# Mutating a minibinder against a Negativicutes glutaredoxin

The target is glutaredoxin from Negativicutes.

Target sequence: MKNIKIFILHGCPYCHNAMKAWKELTAQEAYQGMTAEWIYEDEHPESAKGFDHYYCPSIFVDETKVYEAHPGDSYEVTAEKVREALNLAR

Starting binder: NEELRRFVEELIEYAEARGAEAEALERASRALDGGGMGTLKFTMTEEEAEELLARFKELPEEERSRVRLRIHQASPNIFVILFIIN

This is the structural model for those sequences.
Amino acid sequence: MKNIKIFILHGCPYCHNAMKAWKELTAQEAYQGMTAEWIYEDEHPESAKGFDHYYCPSIFVDETKVYEAHPGDSYEVTAEKVREALNLAR
Amino acid sequence: NEELRRFVEELIEYAEARGAEAEALERASRALDGGGMGTLKFTMTEEEAEELLARFKELPEEERSRVRLRIHQASPNIFVILFIIN
């Protein structure tokens, strides 16, 4: 199983969308037991070294960027990208 | 890093004019002077956020590598800019 890293910030509503989508998707049998590293960059900025992104949330599978949020992204866009990350990692 | 310092100084002034809190502005100024993290929350449109990022990407690679810039949209017209200076 590949590693999923999800970079987030406190107070970020779009990061909350990613968390919600993760919870809903990993409740499904297909993704049960899968985990991710949730990295709060405002607390652990050094953890983002080597990862190229500007917007949060951003999702990487191993070191490959699957998603970088942009202004206006809907919950459905974010959830689809979380699903894509789960499929790539399993 | 004259271009990086100017960019961050302009960002702080921009944030001040758009409602960033005084404590956040002070922390940002200290980070610029001695390294560290600044977080600025202020009024900005989606288009303005993209323009800010484009300006950051225009900085020389050597200068950009000393700063990490992170952006999130807190609400339709409010953005949070986090920067970390080594």

All structures and outcomes here come from computation, with nothing measured.

## Step 1

The model's output for E to D at position 46, L to M at 53 and L to M at 82 is essentially unaltered binding. D46 still rests on the target's P71, and M53 covers the target's Y54 and Y55 as leucine does. M82 keeps the target's D42 and also reaches L9. These conservative swaps leave the chemistry much the same, and the starting design remains the baseline.

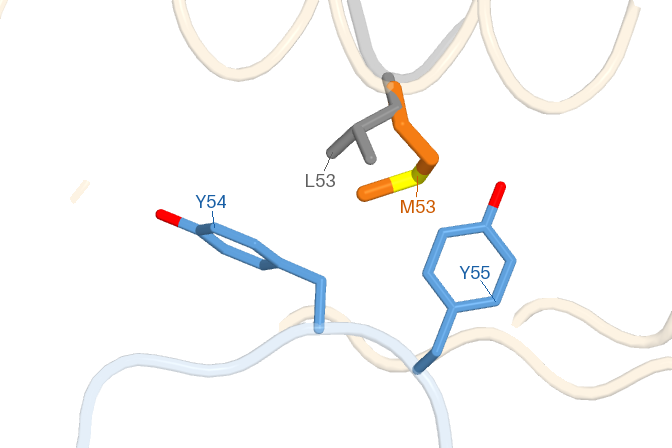
L to M at position 53 beside the target's Y54 and Y55, with the old side chain gray, the new one orange and target residues blue. Here and below, any dashes link polar atoms that lie close in one sampled model; some don't hold up in repeat predictions, and the text doesn't count them.

## Step 2

With L to F at position 53, R to P at 70 and L to N at 82, predicted binding is unaffected. Proline gives up arginine's salt bridge to the target's E41 and hydrogen bonds to H53, lying against L9 and E41 instead. F53 keeps only the target's Y54, and N82 hardly reaches the surface. The binder's R68 takes over the salt bridge, which may offset the losses. The baseline stays.

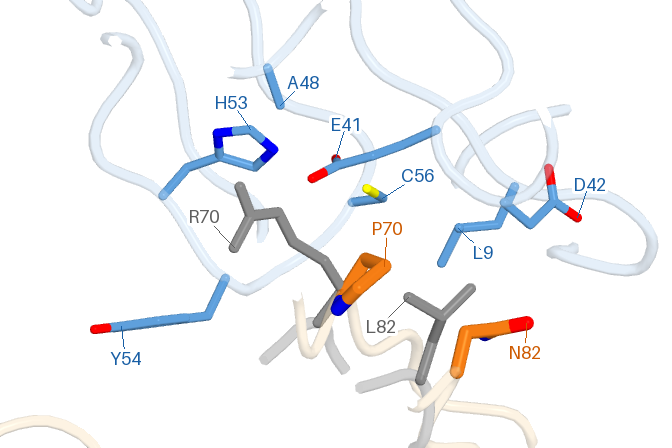
R to P at position 70 and L to N at 82, with target residues including L9, E41, D42 and H53.

## Step 3

For the variant with A to L at position 24, we'd expect binding on par with the baseline's. This site in the binder's second helix makes no lasting target contact with either side chain, so the extra bulk has nothing to engage. The mutation is not kept.

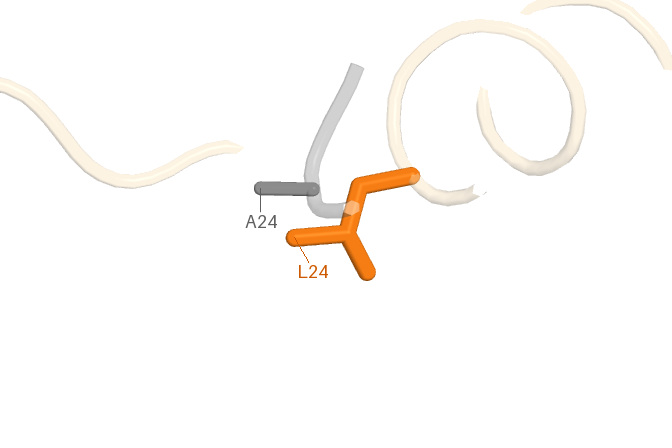
A to L at position 24, with the old binder laid onto the new pose and no target residue near enough to draw.

## Step 4

The predicted effect of L to I at position 69 is null. Both isomers, on the binder's second strand, only graze the target's H53 and Y54, and moving the branch point apparently matters little. Leucine stays.

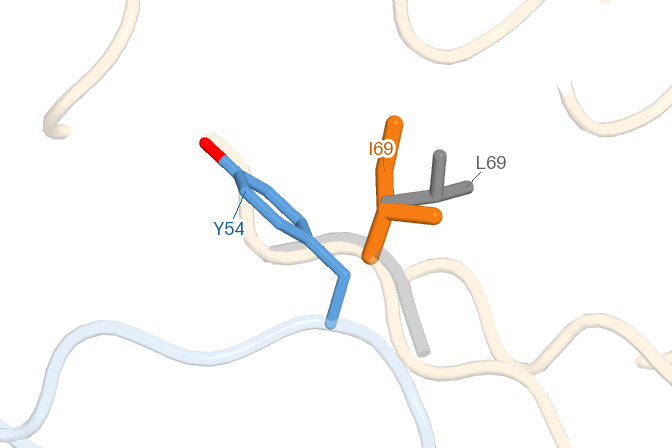
L to I at position 69, near the target's Y54.

## Step 5

Combining R to P at position 70, I to F at 71 and H to F at 72 is likely an improvement. Position 71 keeps its backbone hydrogen bonds to the target's Y54 and C56, and its new ring packs against Y54 as well as Y55. F72 loses histidine's hydrogen bond to the target's G11 backbone but extends the contact along L9, G11 and C12 to P13.

Proline again sheds arginine's polar contacts, while the binder's R68 picks up the target's E41, A48 and H53 backbone. Broader nonpolar packing is a plausible reason for the gain, though this step cannot apportion credit. All three mutations enter the baseline.

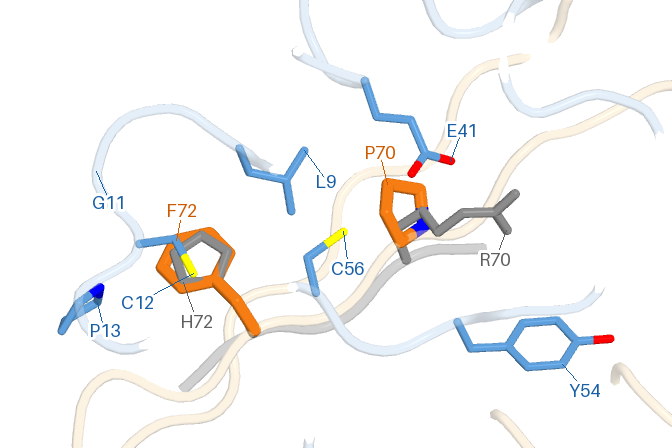
H to F at position 72 and R to P at 70, with target residues including L9, G11, C12, P13 and E41.

## Step 6

Once F to Y at position 71 is made, the modelled interaction is undermined. The backbone hydrogen bonds and the packing on the target's Y54 and Y55 persist, so the contacts don't explain it. Perhaps the hydroxyl gives up water without finding a partner. F71 stays.

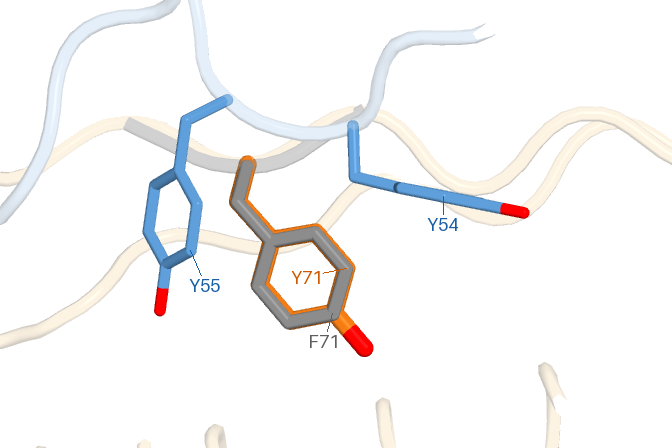
F to Y at position 71, against the target's Y54 and Y55.

## Step 7

For I to R at position 81, the model returns unaltered binding. On the binder's third strand, isoleucine just brushes the target's L9 and D42, whereas arginine forms a salt bridge with D42. Such a pair may only repay the cost of desolvating its charges. The baseline is unchanged.

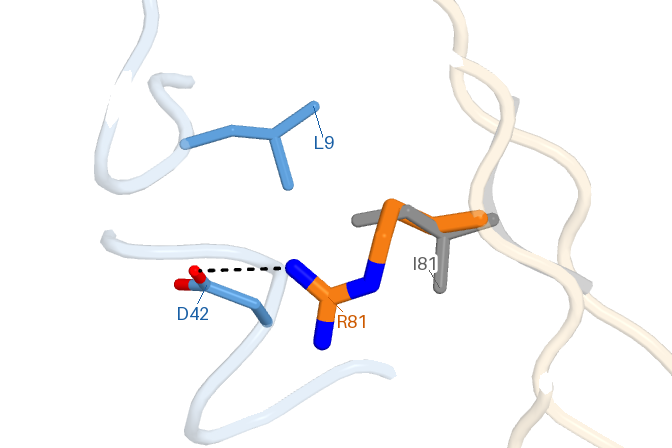
I to R at position 81, with the target's L9 and D42.

## Step 8

As for L to Q at position 53, predicted binding suffers. Leucine, on the binder's third helix, packs against the target's Y54. Glutamine touches Y55 too, but brings a polar amide to an aromatic surface. Since methionine and phenylalanine are tolerated in the earlier combinations, the site seems to prefer nonpolar side chains. We keep L53.

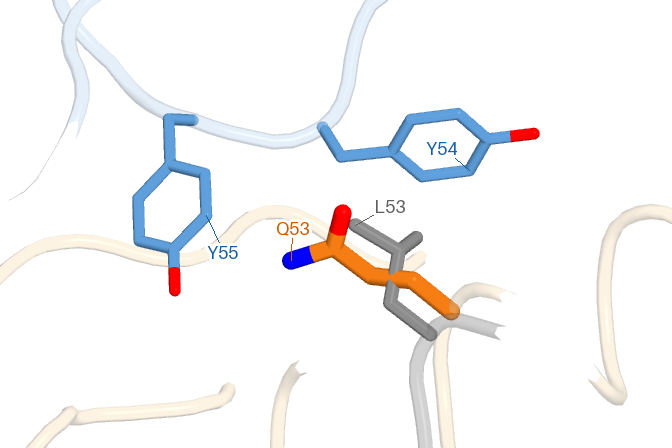
L to Q at position 53, beside the target's Y54 and Y55.

## Step 9

With E to M at position 50, we'd expect binding far weaker than the baseline's. The model finds no reliable pose, so there are no new contacts to interpret. The binder's E50 hydrogen-bonds to the target's Y55 in the starting design but has no stable contact in this baseline, leaving the size of the loss unexplained. E50 is retained.

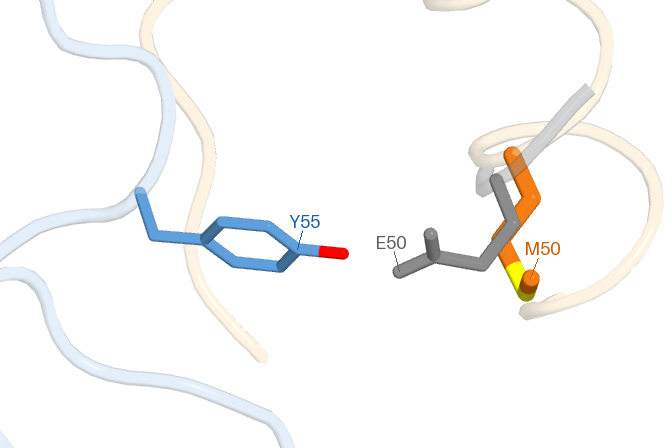
E to M at position 50, with the target's Y55.

## Step 10

The computed effect of Q to V at position 73 is strongly favorable. Glutamine packs on the target's Y14 and P71 and hydrogen-bonds to Y14 and the G72 backbone. Valine forfeits those bonds, keeps the packing and adds Y55. A compact nonpolar group presumably fits better among these rings, and β-branching also suits a strand. V73 joins the baseline.

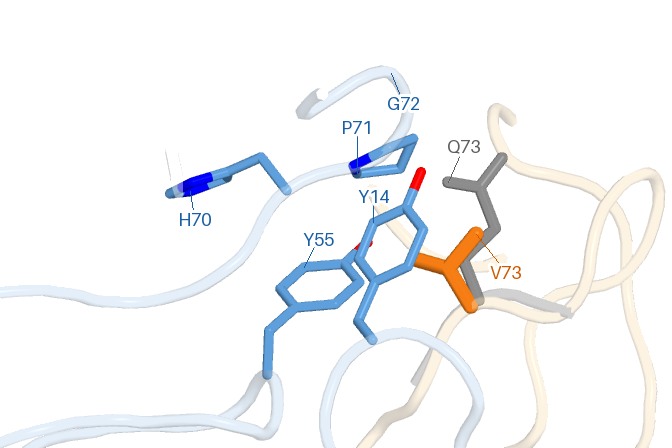
Q to V at position 73, among the target's Y14, Y55, H70, P71 and G72.

## Step 11

Reverting P to R at position 70, F to I at 71 and F to H at 72 is likely a setback. R70 recovers its polar bonds to the target's E41 and H53, as the binder's R68 loses its own. I71 no longer packs on the target's Y54, and H72 regains the G11 hydrogen bond but loses P13. The advantage seen in step 5 thus holds with V73 present, and the baseline stands.

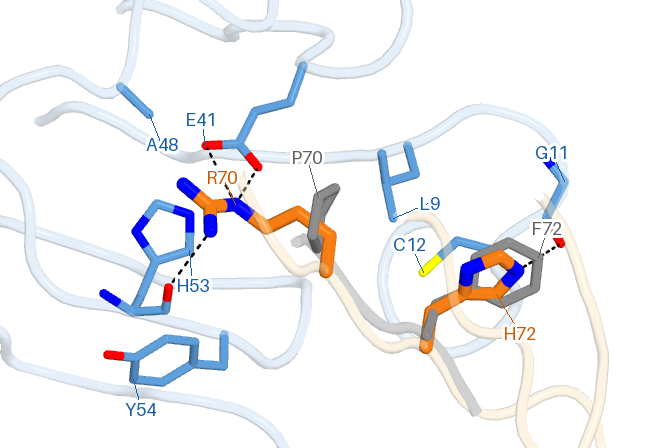
F to H at position 72 and P to R at 70, with target residues including L9, G11, C12, E41 and H53.

## Step 12

Once P to R at position 70, F to L at 71 and F to H at 72 are made, the predicted interaction is weakened. Leucine does reach both Y54 and Y55 on the target, and R70 again engages E41 and H53, but H72 holds only L9 and C12. Touching both tyrosines is apparently not enough in this combination. None of these mutations is kept.

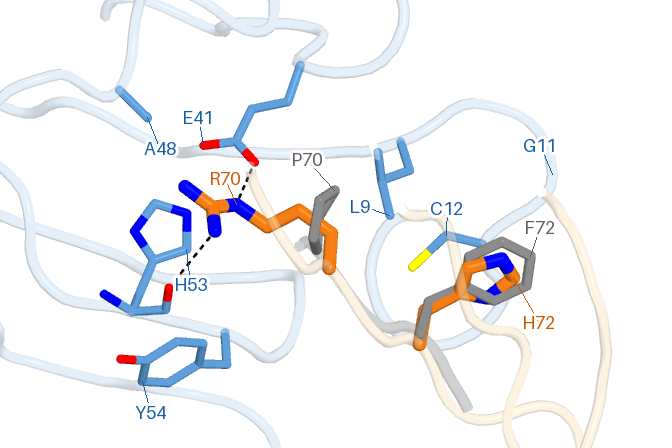
F to H at position 72 and P to R at 70, near the target's L9, C12, E41, H53 and Y54.

## Step 13

The model's output for F to L at position 83 is severely impaired binding. Phenylalanine, on the binder's third strand, packs against the target's D42 and P45, and with leucine no convincing complex emerges. The ring may be needed to cover that patch or to support the binder's own fold. F83 stays.

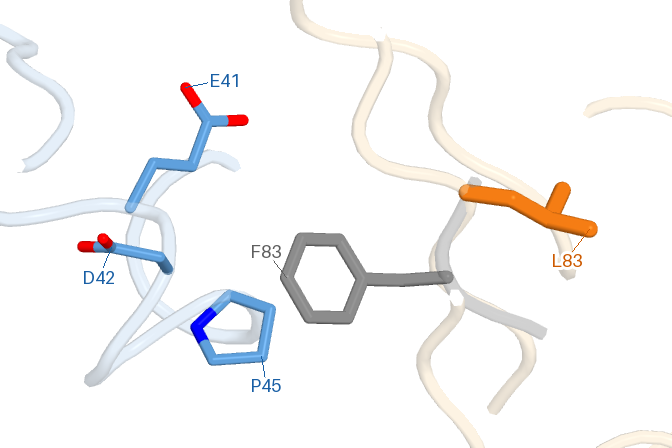
F to L at position 83, with the target's E41, D42 and P45.

## Step 14

In the case of L to Y at position 69, predicted binding suffers badly. Both residues merely skim the target's Y54, and the binder's R68 loses contact with the target's P45, which seems too little to account for it. Given that isoleucine is tolerated, a bulky ring may disturb the packing around this strand. L69 remains.

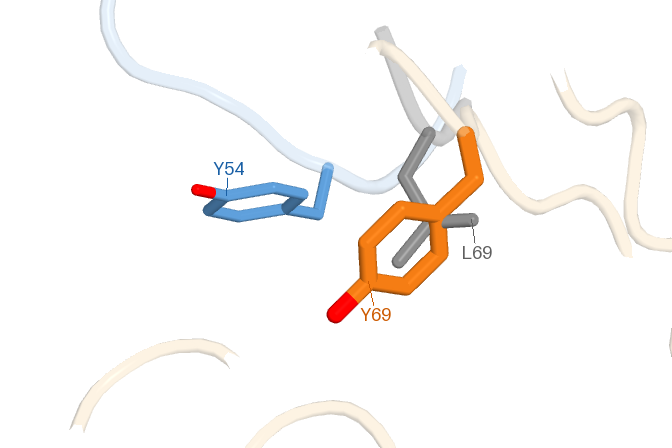
L to Y at position 69, near the target's Y54.

## Step 15

For P to R at position 70 alone, we'd expect binding stronger than the baseline's. Proline only packs on the target's L9 and E41. Arginine forms the E41 salt bridge, hydrogen-bonds to the H53 side chain and backbone, and lies against Y54, apparently outweighing what the binder's R68 loses at E41, P45 and A48.

This points to positions 71 and 72 as the source of both the gain in step 5 and the losses in steps 11 and 12, without separating the two. R70 enters the baseline.

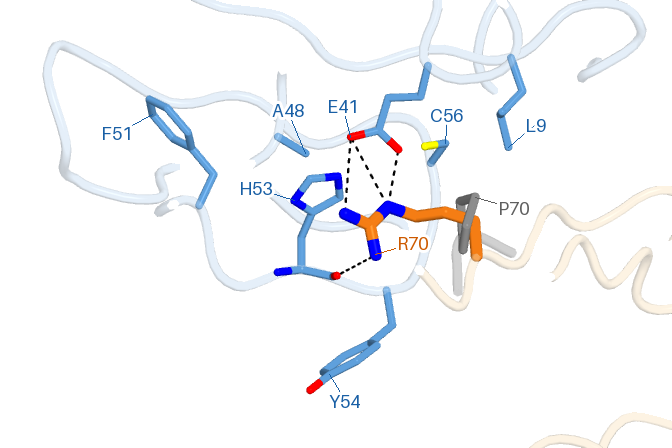
P to R at position 70, with target residues including L9, E41, H53 and Y54.

## Step 16

The predicted effect of A to K at position 49 is sharply unfavorable. Alanine, on the binder's third helix, scarcely meets the target's Y55, while lysine packs against it and adds a hydrogen bond. Those contacts don't explain the loss, though a long, charged side chain may be costly so near the aromatic packing. A49 stays.

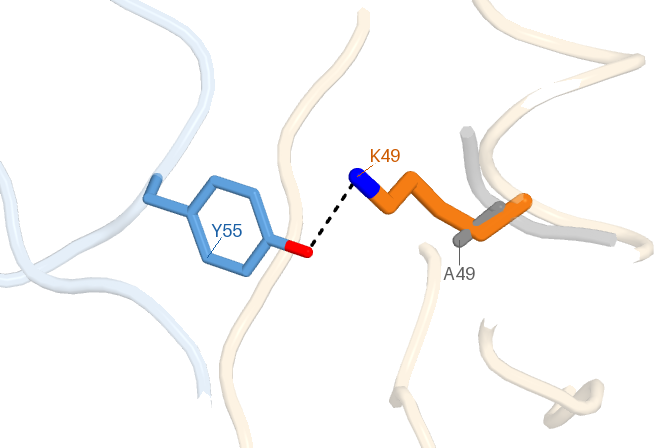
A to K at position 49, beside the target's Y55.

## Step 17

Changing V to M at position 73 is likely a setback. Methionine retains the target's Y14, Y55 and P71 and extends to A69 and H70, so it touches more of the surface to no benefit. Like glutamine, it is long and flexible, which suggests that valine's compact shape matters. We keep V73.

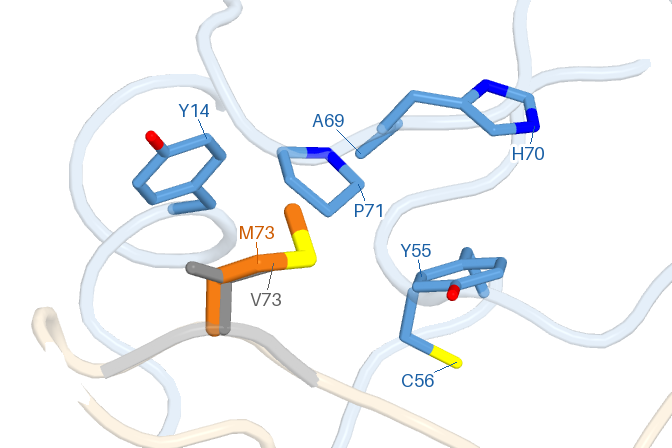
V to M at position 73, with target residues including Y14, Y55, A69, H70 and P71.

## Step 18

Once I to V at position 85 is made, the modelled interaction is preserved. Both side chains rest on the target's P45 from the binder's C-terminal loop, so the extra carbon seems dispensable. The baseline keeps I85.

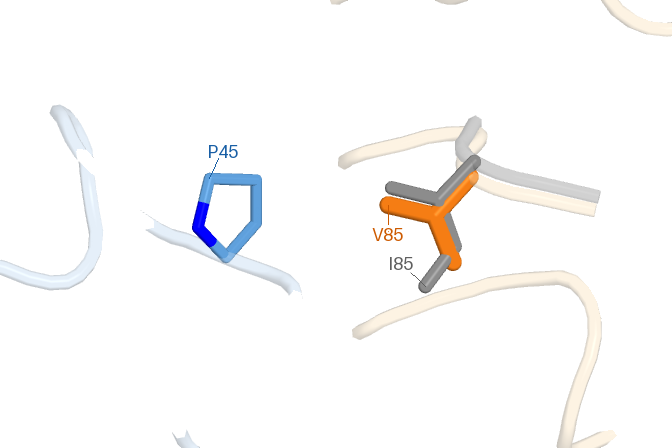
I to V at position 85, against the target's P45.

## The final design

The best design is the baseline from step 15: NEELRRFVEELIEYAEARGAEAEALERASRALDGGGMGTLKFTMTEEEAEELLARFKELPEEERSRVRLRFFVASPNIFVILFIIN

It differs from the start by I to F at position 71, H to F at 72 and Q to V at 73. It is predicted to bind far better, with a confidently modelled interface.

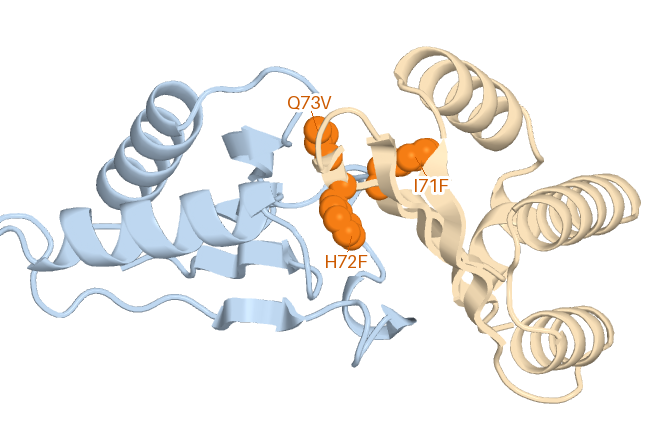
The whole final complex, with the target pale blue, the binder pale orange and side chains that differ from the start as orange spheres.

## What this target wants

The predictions favor an interface built on binder positions 70 to 73, anchored by backbone hydrogen bonds from 71 to the target's Y54 and C56. They favor arginine at 70 for the target's E41 and H53, and phenylalanines together at 71 and 72, the first on Y54 and Y55 and the second along L9, G11, C12 and P13. At 73 they favor compact valine among the target's Y14, Y55 and P71.

Around this strand, the model prefers a nonpolar residue at 53, where L53 joins the binder's F56 and K57 on the target's Y54. It also prefers phenylalanine at 83 over the target's D42 and P45, an aliphatic residue at 69, and A49 and E50 left in place.

The predictions argue against tyrosine at 69 or 71, glutamine at 53, long flexible side chains at 73, lysine at 49, methionine at 50 and leucine at 83. Extra contacts alone are a poor guide: the added salt bridge at 81 brings no predicted gain, while the largest single-step gain gives up hydrogen bonds for nonpolar packing.